How does a nanobody grip a surface that offers little to bury? This site, on a helix-turn-helix transcriptional regulator from Mycobacteriales, is made largely of small alanines and serines, with two methionines and several acidic side chains. A binder must fit that low relief while satisfying the polar groups it covers.

Target: MPVPEASLSPQQRKERKMRRDAVGAAIRRARESANMTQDELADASGLSRPSIARIELGTSGVQIDRLFELADAMSTTPSALLADAERELARHNRP

Starting nanobody: EVQLQASGGGLVQAGGSLRLSCAASGSISRIDIWAWYRQSPGKERELVAKSNKRWTKYADSVKGRFTISNDAAKNTVDLQMNSLKPEDTAVYYCNALDREYSGNIVTVTDVWGQGTQVTVSS

Backbone model:
């Protein structure tokens, strides 16, 4: 179970959202690089298309097992997805 | 530079079978995403089959009749076409995504073969 939003500080909420956004964008980029639609990724990964849409927009987090399933479906690795996300987060933190 | 060479097309009677083959050569980084498309005169190019190591998609019109398969060691993709119909008459194109990693950044080059004619007579 994720930590309830009400128990997070304003800064913690912002950081969680930034991470979700970065991970979601990395997943979207990987999906597009694999020439897959959201429906195709859902079919290949076992996730629902609405879940993929929410993950890509950063409105839902992604459980680690699901990250492995998404990466497998796109013929990539969780480490590549996370590295892409970390590069995006580093870009936002530079003056 | 990557080149794709398709082969195996030809003329066949309805109900017959053909096997198309496509081989990649040149400066290959990593190809594990393959597709076959086809185009009939006056129509838009359409997907026939697409696959990676874990997943395959077929056009509804060919499900159960066509099978895509690849051989990563040989950098080839095949399309086995059974129970052919006159509607399958088209130029068939193979497609591959050559994915080069620089660290964890991926660069994708979309590579196409020359078409091979498949003609299915009544």
């Amino acid at each position: 179970m994720p930590v309830p939003e009400a128990s997070l500080s304003p800064q913690q909420r912002k950081e969680r959202k930034m991470r979700r956004d970065a991970v979601g964008a990395a997943i979207r980029r990987a999906r597009e690089s694999a020439n897959m639609t959201q429906d195709e990724l859902a079919d290949a990964s076992g996730l629902s298309r609405p879940s993929i849409a929410r993950i890509e927009l950063g409105t839902s987090g992604v459980q680690i097992d699901r990250l492995f399933e998404l990466a497998d479906a796109m013929s990539t690795t969780p480490s590549a997805l996370l590295a892409d996300a970390e590069r995006e987060l580093a870009r936002h933190n530079r003056p | 530079e990557v080149q794709l060479q398709a082969s195996g097309g030809g003329l066949v009677q309805a109900g017959g079978s053909l096997r198309l083959s496509c081989a990649a050569s040149g400066s290959i980084s990593r190809i594990d995403i393959w597709a076959w498309y086809r185009q009939s005169p006056g129509k838009e190019r359409e997907l026939v089959a697409k696959s990676n190591k874990r997943w395959t998609k077929y056009a509804d019109s060919v499900k159960g009749r066509f099978t895509i398969s690849n051989d990563a060691a040989k950098n080839t993709v095949d399309l086995q076409m059974n129970s052919l119909k006159p509607e399958d008459t088209a130029v068939y194109y193979c497609n591959a995504l050559d994915r080069e990693y620089s660290g964890n950044i991926v660069t994708v080059t979309d590579v196409w073969g020359q078409g091979t004619q498949v003609t299915v007579s009544s």

Every structure and binding outcome here comes from computation, with nothing measured. Numbering is sequential along each chain and follows no antibody scheme. Each design makes swaps in the template, the best nanobody so far.

## Design 1

Q: In CDR2, Asn52 hydrogen-bonds to target Ser75 and the Ala73 backbone, and Lys57 forms a salt bridge with target Glu40. Does p.Asn52Leu/p.Lys57Arg tend to improve or spoil binding?

A: It is predicted to improve it, and both swaps enter the template. Leu52 rests against target Met74 and Ser75, while Arg57 keeps the bridge. The binder's Arg30 and Asp32 gain hydrogen bonds to Ser75, though its Arg54 leaves target Asp72. Nonpolar contact and the added bonds may outweigh the losses, but neither swap can be credited alone.

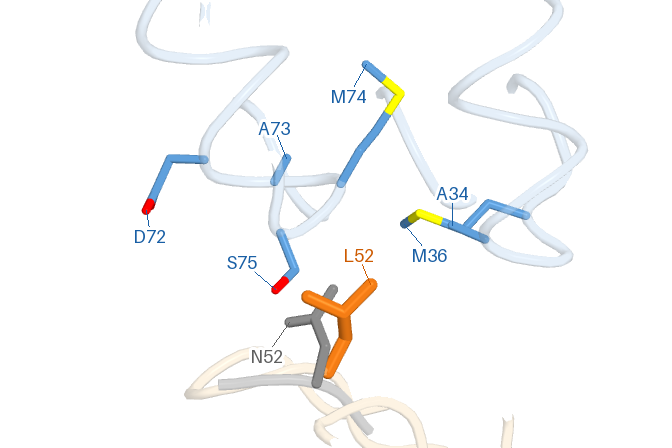
The p.Asn52Leu swap near Ala73, Met74 and Ser75, with the old side chain gray, the new one orange and target residues blue. Dashes in these pictures mark polar contacts in a single prediction; only those that persist from model to model count as bonds in the text.

## Design 2

Q: Arg54 in CDR2 now has no lasting target contact, and Val108 in CDR3 touches target Ser33. Would p.Arg54Pro/p.Val108Ala be a gain or a loss?

A: A large predicted loss, with no reliable binding arrangement. Proline may distort the loop, and alanine offers Ser33 less surface.

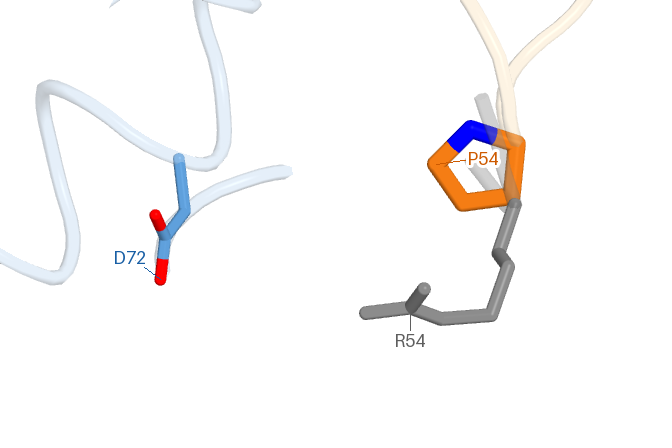
The p.Arg54Pro swap beside target Asp72.

## Design 3

Q: Arg30 and Asp32 in CDR1 both hydrogen-bond to target Ser75. Does p.Arg30Thr/p.Asp32Ser undermine what the template does well?

A: Yes, severely, in the prediction. The nanobody finds no convincing placement. Both replacements can hydrogen-bond, but they are shorter and uncharged, and may fail to reach the serine.

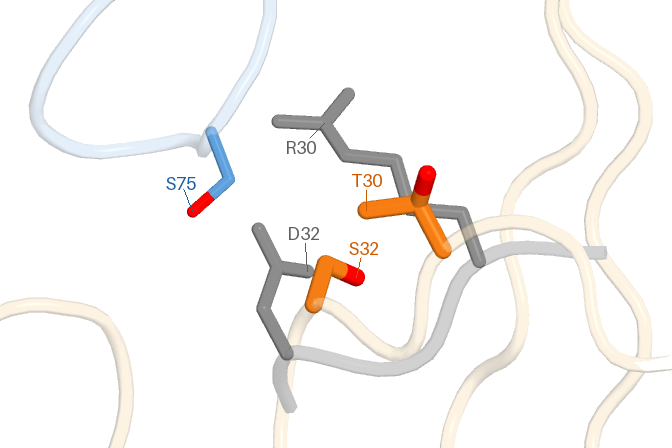
The p.Arg30Thr/p.Asp32Ser swaps around target Ser75.

## Design 4

Q: Asp32 bonds to target Ser75, while Lys53 in CDR2 touches that serine and pairs with target Asp72. Would p.Asp32Glu/p.Lys53Asp make a stronger or a weaker candidate?

A: Weaker, the modelling suggests. Glu32 keeps its bond, but Asp53 loses steady contact and the binder's Arg30 releases Ser75. Replacing a salt bridge with two neighboring negative charges is a plausible cause.

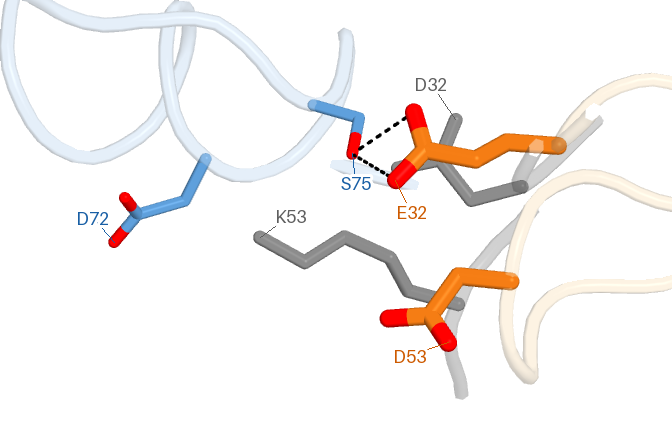
The p.Asp32Glu/p.Lys53Asp swaps with target Asp72 and Ser75.

## Design 5

Q: In CDR3, Tyr101 grazes target Ser75 and Thr76, and Asn104 sits against target Ala83. Does p.Tyr101Gln/p.Asn104Leu tend to help or harm binding?

A: It is expected to harm it. Gln101 brushes target Thr77, Ser79 and Ala80, and Leu104 covers Ser79 and Ala83. However, the binder's Leu52 comes off target Met74 and Ser75, and its Lys53 off Ser75. Extra contact at the edge may come at the center's expense.

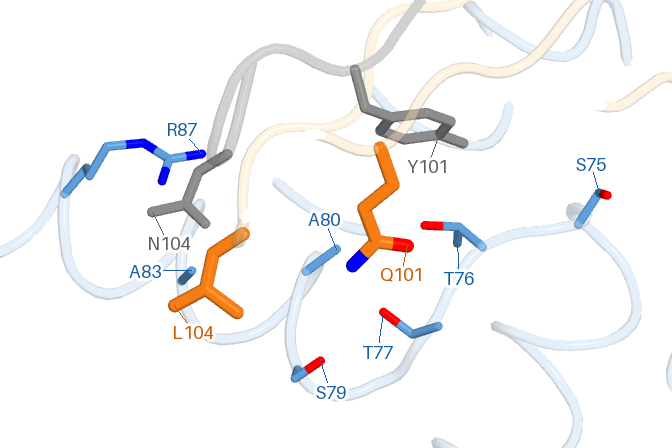
The p.Tyr101Gln/p.Asn104Leu swaps near target Ser75, Thr76, Ser79 and Ala83.

## Design 6

Q: Leu52 lies against target Met74 and Ser75, and Arg54 has no regular partner. Is p.Leu52Arg/p.Arg54Asp a gain or a loss?

A: A heavy computed loss, leaving the complex uncertain. Arginine's broad tip may fit poorly at 52, or Asp54 may be repelled by target Asp72.

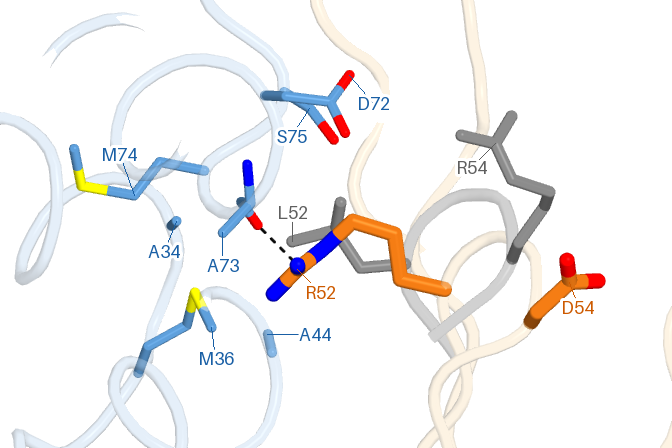
The p.Leu52Arg/p.Arg54Asp swaps near target Asp72, Met74 and Ser75.

## Design 7

Q: Asp32 bonds to target Ser75, and Arg57 pairs with target Glu40. Does p.Asp32Tyr/p.Arg57His undercut the template's binding?

A: Yes, it is predicted to do so badly, and no dependable complex emerges. Tyrosine may crowd the serine, while the shorter, mostly neutral histidine is a poor salt-bridge partner.

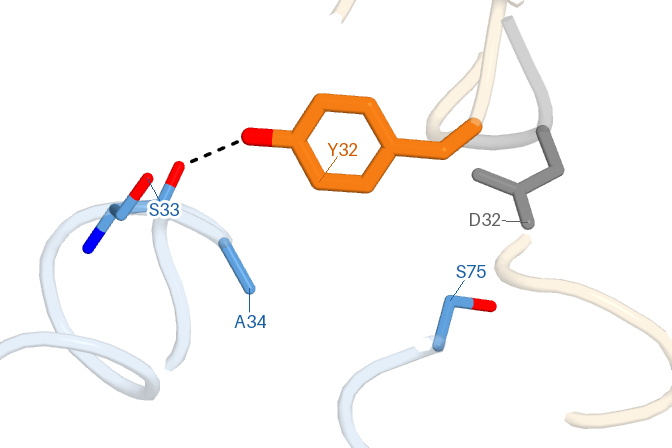
The p.Asp32Tyr swap near target Ser33, Ala34 and Ser75.

## Design 8

Q: Arg57 bridges to target Glu40, and Val108 touches target Ser33. Would p.Arg57Tyr/p.Val108Thr be a stronger or a weaker binder?

A: Weaker, by prediction. Thr108 gains a hydrogen bond to Ser33, but Tyr57 holds no steady contact, and the binder's Arg30 and Asp32 lose their bonds to target Ser75. One new bond probably cannot repay those and the salt bridge.

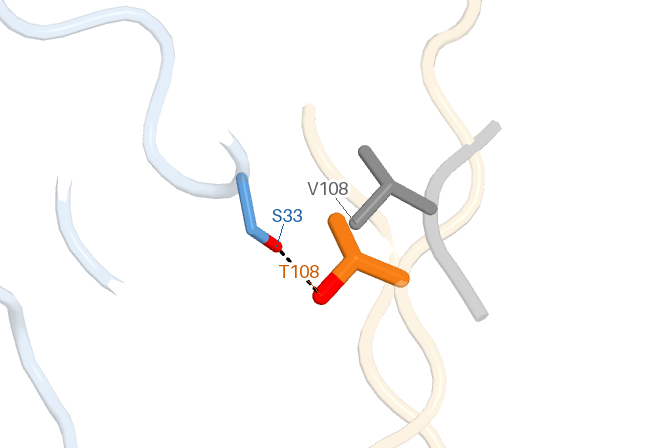
The p.Val108Thr swap beside target Ser33.

## Design 9

Q: Leu52 contacts target Met74 and Ser75, and Lys53 meets target Asp72 and Ser75. Does p.Leu52Val/p.Lys53Arg tend to improve or spoil binding?

A: It seems to do neither in the prediction, so the template stays. Val52 nestles against target Met36 and Met74. Arg53 keeps the Asp72 salt bridge and adds a hydrogen bond to Ser75. Each swap preserves its chemical character, which may explain the tie.

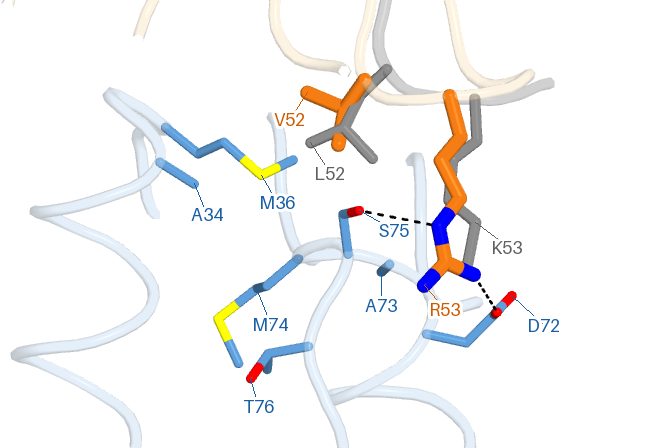
The p.Leu52Val/p.Lys53Arg swaps among target Met36, Asp72, Met74 and Ser75.

## Design 10

Q: Asp32 hydrogen-bonds to target Ser75, while Tyr101 only skims Ser75 and Thr76. Would p.Asp32Trp/p.Tyr101Asn bring a gain or a loss?

A: A steep modelled loss, without a trustworthy fit. Tryptophan removes a good hydrogen-bond acceptor and may be too bulky here, though losing the tyrosine could also matter.

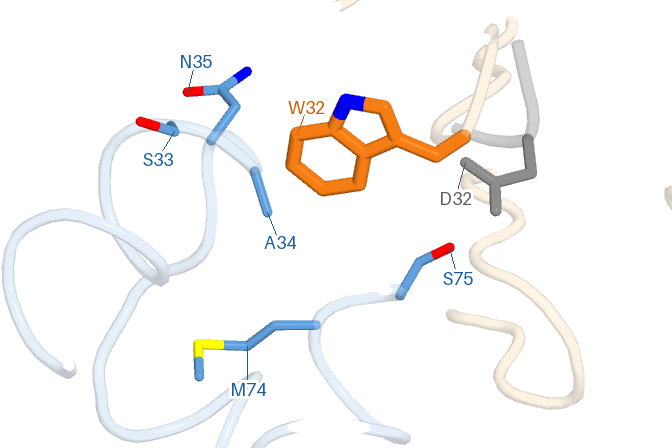
The p.Asp32Trp swap laid onto the template's pose, near target Ala34, Met74 and Ser75.

## Design 11

Q: Arg99 in CDR3 hydrogen-bonds to target Ser75 and the backbone of Met74 and Ser75, near the lightly engaged Tyr101. Does p.Arg99Tyr/p.Tyr101Glu undermine the template?

A: Yes, predicted binding falls. Tyr99 keeps a bond to the Met74 backbone and leans on Ser75, but Glu101 has no stable partner. The binder's Asp110 gains a bond to target Asn35, while its Leu52 loses Met74 and Ser75. The cost may lie in that loosening, or in adding an acid near an acidic site.

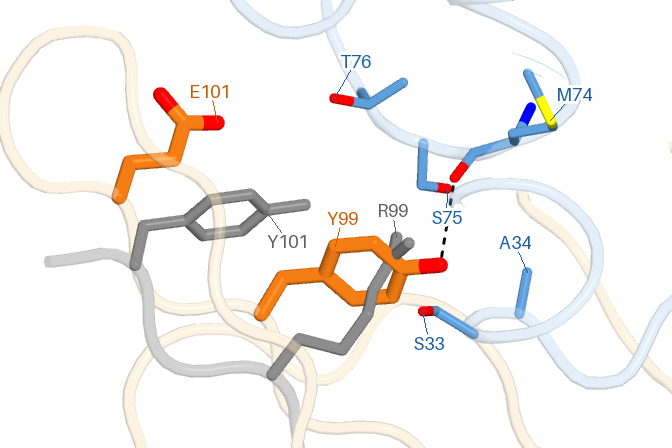
The p.Arg99Tyr/p.Tyr101Glu swaps near target Met74, Ser75 and Thr76.

## Design 12

Q: Leu52 and Arg99 both engage target Met74 and Ser75. Would p.Leu52Ser/p.Arg99Lys be a stronger or a weaker candidate?

A: Much weaker, as computed, with no clear docking position. Serine may leave a gap, and lysine keeps arginine's charge without its flat, multiply bonding tip.

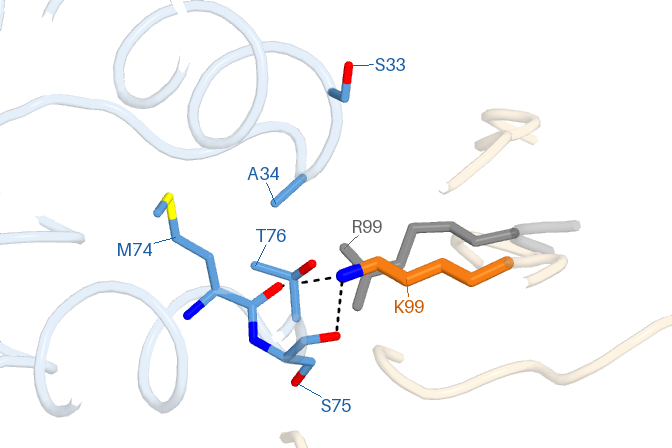
The p.Arg99Lys swap near target Met74 and Ser75.

## Design 13

Q: Trp55 in CDR2 spans target Met36, Glu40 and Ala44 and hydrogen-bonds to Asp43, while Val106 in CDR3 hardly reaches target Ser33. Does p.Trp55Met/p.Val106Asp tend to improve or spoil binding?

A: It is predicted to spoil it. Asp106 bonds to target Thr76, but Met55 touches only Asp43 and Ala44. The binder's Arg30 and Asp32 each lose a bond to target Ser75. Methionine probably cannot replace the broad ring and its hydrogen-bond donor.

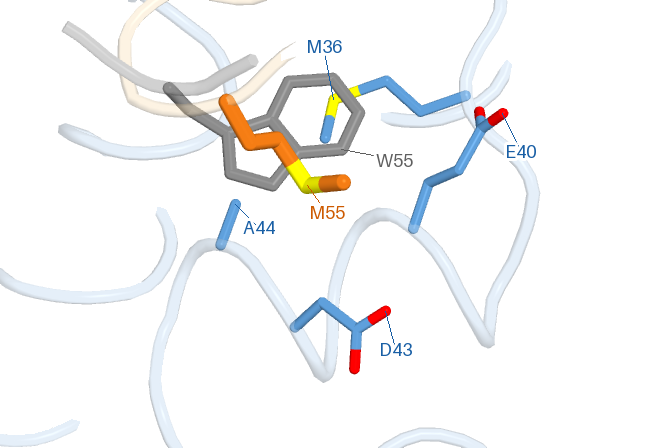
The p.Trp55Met swap against target Met36, Glu40, Asp43 and Ala44.

## Design 14

Q: Ile33 in CDR1 rests on target Ala34, and Arg99 bonds to target Met74 and Ser75. Would p.Ile33Tyr/p.Arg99Leu be a gain or a loss?

A: A major predicted loss, and the binding mode is unresolved. Tyrosine may be too large against Ala34, and leucine offers neither hydrogen bonds nor a flat face.

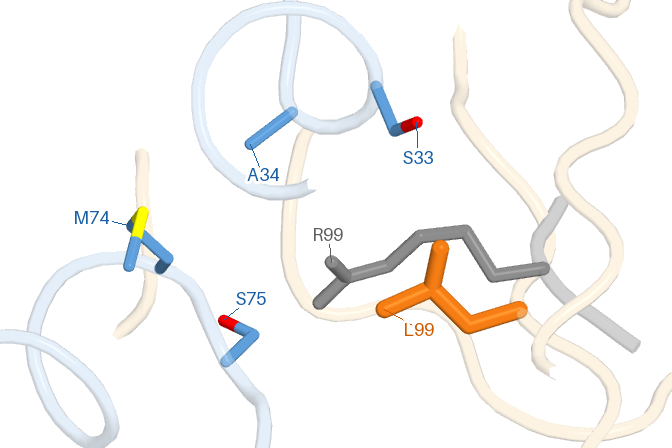
The p.Arg99Leu swap near target Ala34, Met74 and Ser75.

## Design 15

Q: Ile28 in CDR1 has no consistent target contact, and Tyr101 lightly touches target Ser75 and Thr76. Does p.Ile28Val/p.Tyr101His undermine the template?

A: Yes, expected binding drops. Val28 stays clear of the target, and His101 brushes the same pair. The binder's Arg30 loses its bonds to Ser75, although a few contacts form elsewhere. The contacts do not clearly explain the result.

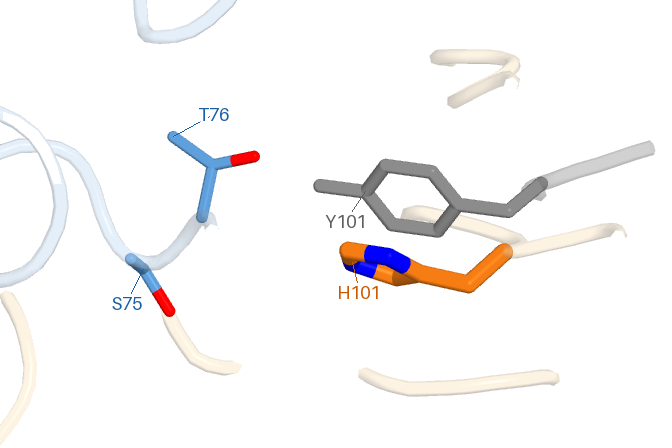
The p.Tyr101His swap beside target Ser75 and Thr76.

## Design 16

Q: Leu52 lies on target Met74 and Ser75, and Arg99 hydrogen-bonds to both. Would p.Leu52Lys/p.Arg99Phe make a stronger or a weaker candidate?

A: Stronger, the prediction says, and both swaps are kept. Lys52 hydrogen-bonds to target Ser75 and the Asp72 backbone while lying along Ala73, and Phe99 covers Ser75. The binder's Trp55 and Arg57 add contacts with target Asp43 and Asp39, respectively, though its Arg30 releases Ser75 and its Ile33 leaves Ala34. The pair may trade roles, with 52 now supplying hydrogen bonds and 99 the nonpolar surface.

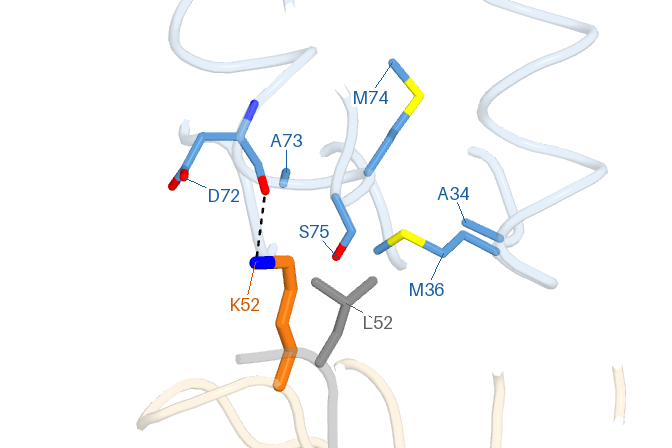
The p.Leu52Lys swap near target Asp72, Ala73, Met74 and Ser75.

## What the target wants

Design 16 is the best overall. It carries p.Asn52Lys/p.Lys57Arg/p.Arg99Phe, has a confidently modelled interface, and is predicted to bind far better than the start.

Final nanobody: EVQLQASGGGLVQAGGSLRLSCAASGSISRIDIWAWYRQSPGKERELVAKSKKRWTRYADSVKGRFTISNDAAKNTVDLQMNSLKPEDTAVYYCNALDFEYSGNIVTVTDVWGQGTQVTVSS

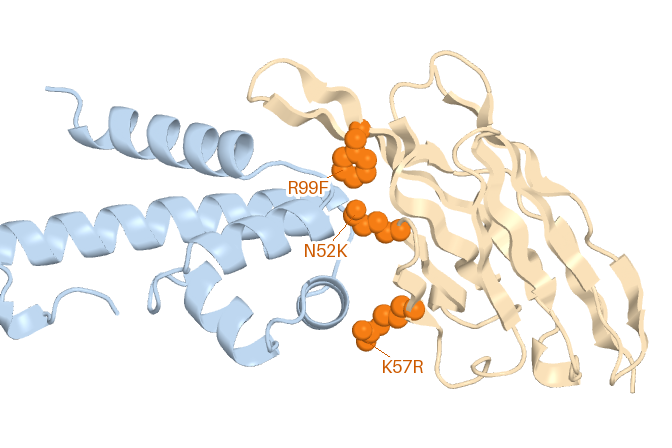
The whole final complex, with the target pale blue, the binder pale orange and side chains that differ from the start as orange spheres.

Since swaps always come in pairs, single-position preferences are inferences. The predictions favor surrounding target Ser75 with hydrogen bonds from the binder's Asp32 and Lys52 and the aromatic rings of its Phe99 and Tyr101. Leucine or valine is also workable at 52 in designs that retain Arg99.

On the target's acidic helix, they favor positive charge and a broad ring. The binder's Lys50 pairs with Glu40, its Arg57 now pairs with Asp43, and its Trp55 stretches from Met36 to Ala44. A basic residue at 53, near target Asp72, also appears helpful. Around the rim, the binder's Leu97, Val106 and Val108 provide modest nonpolar contacts, while its Asn104 and Asp110 bond to target Ser79 and Asn35.

The predictions argue against acids at 53 or 54, proline at 54, bulky rings at 32 or 33, and losing Trp55 or the charge at 57. Light contact is no guarantee that a position is free to change, since every design that replaces Arg54 or Tyr101 is predicted to bind less well.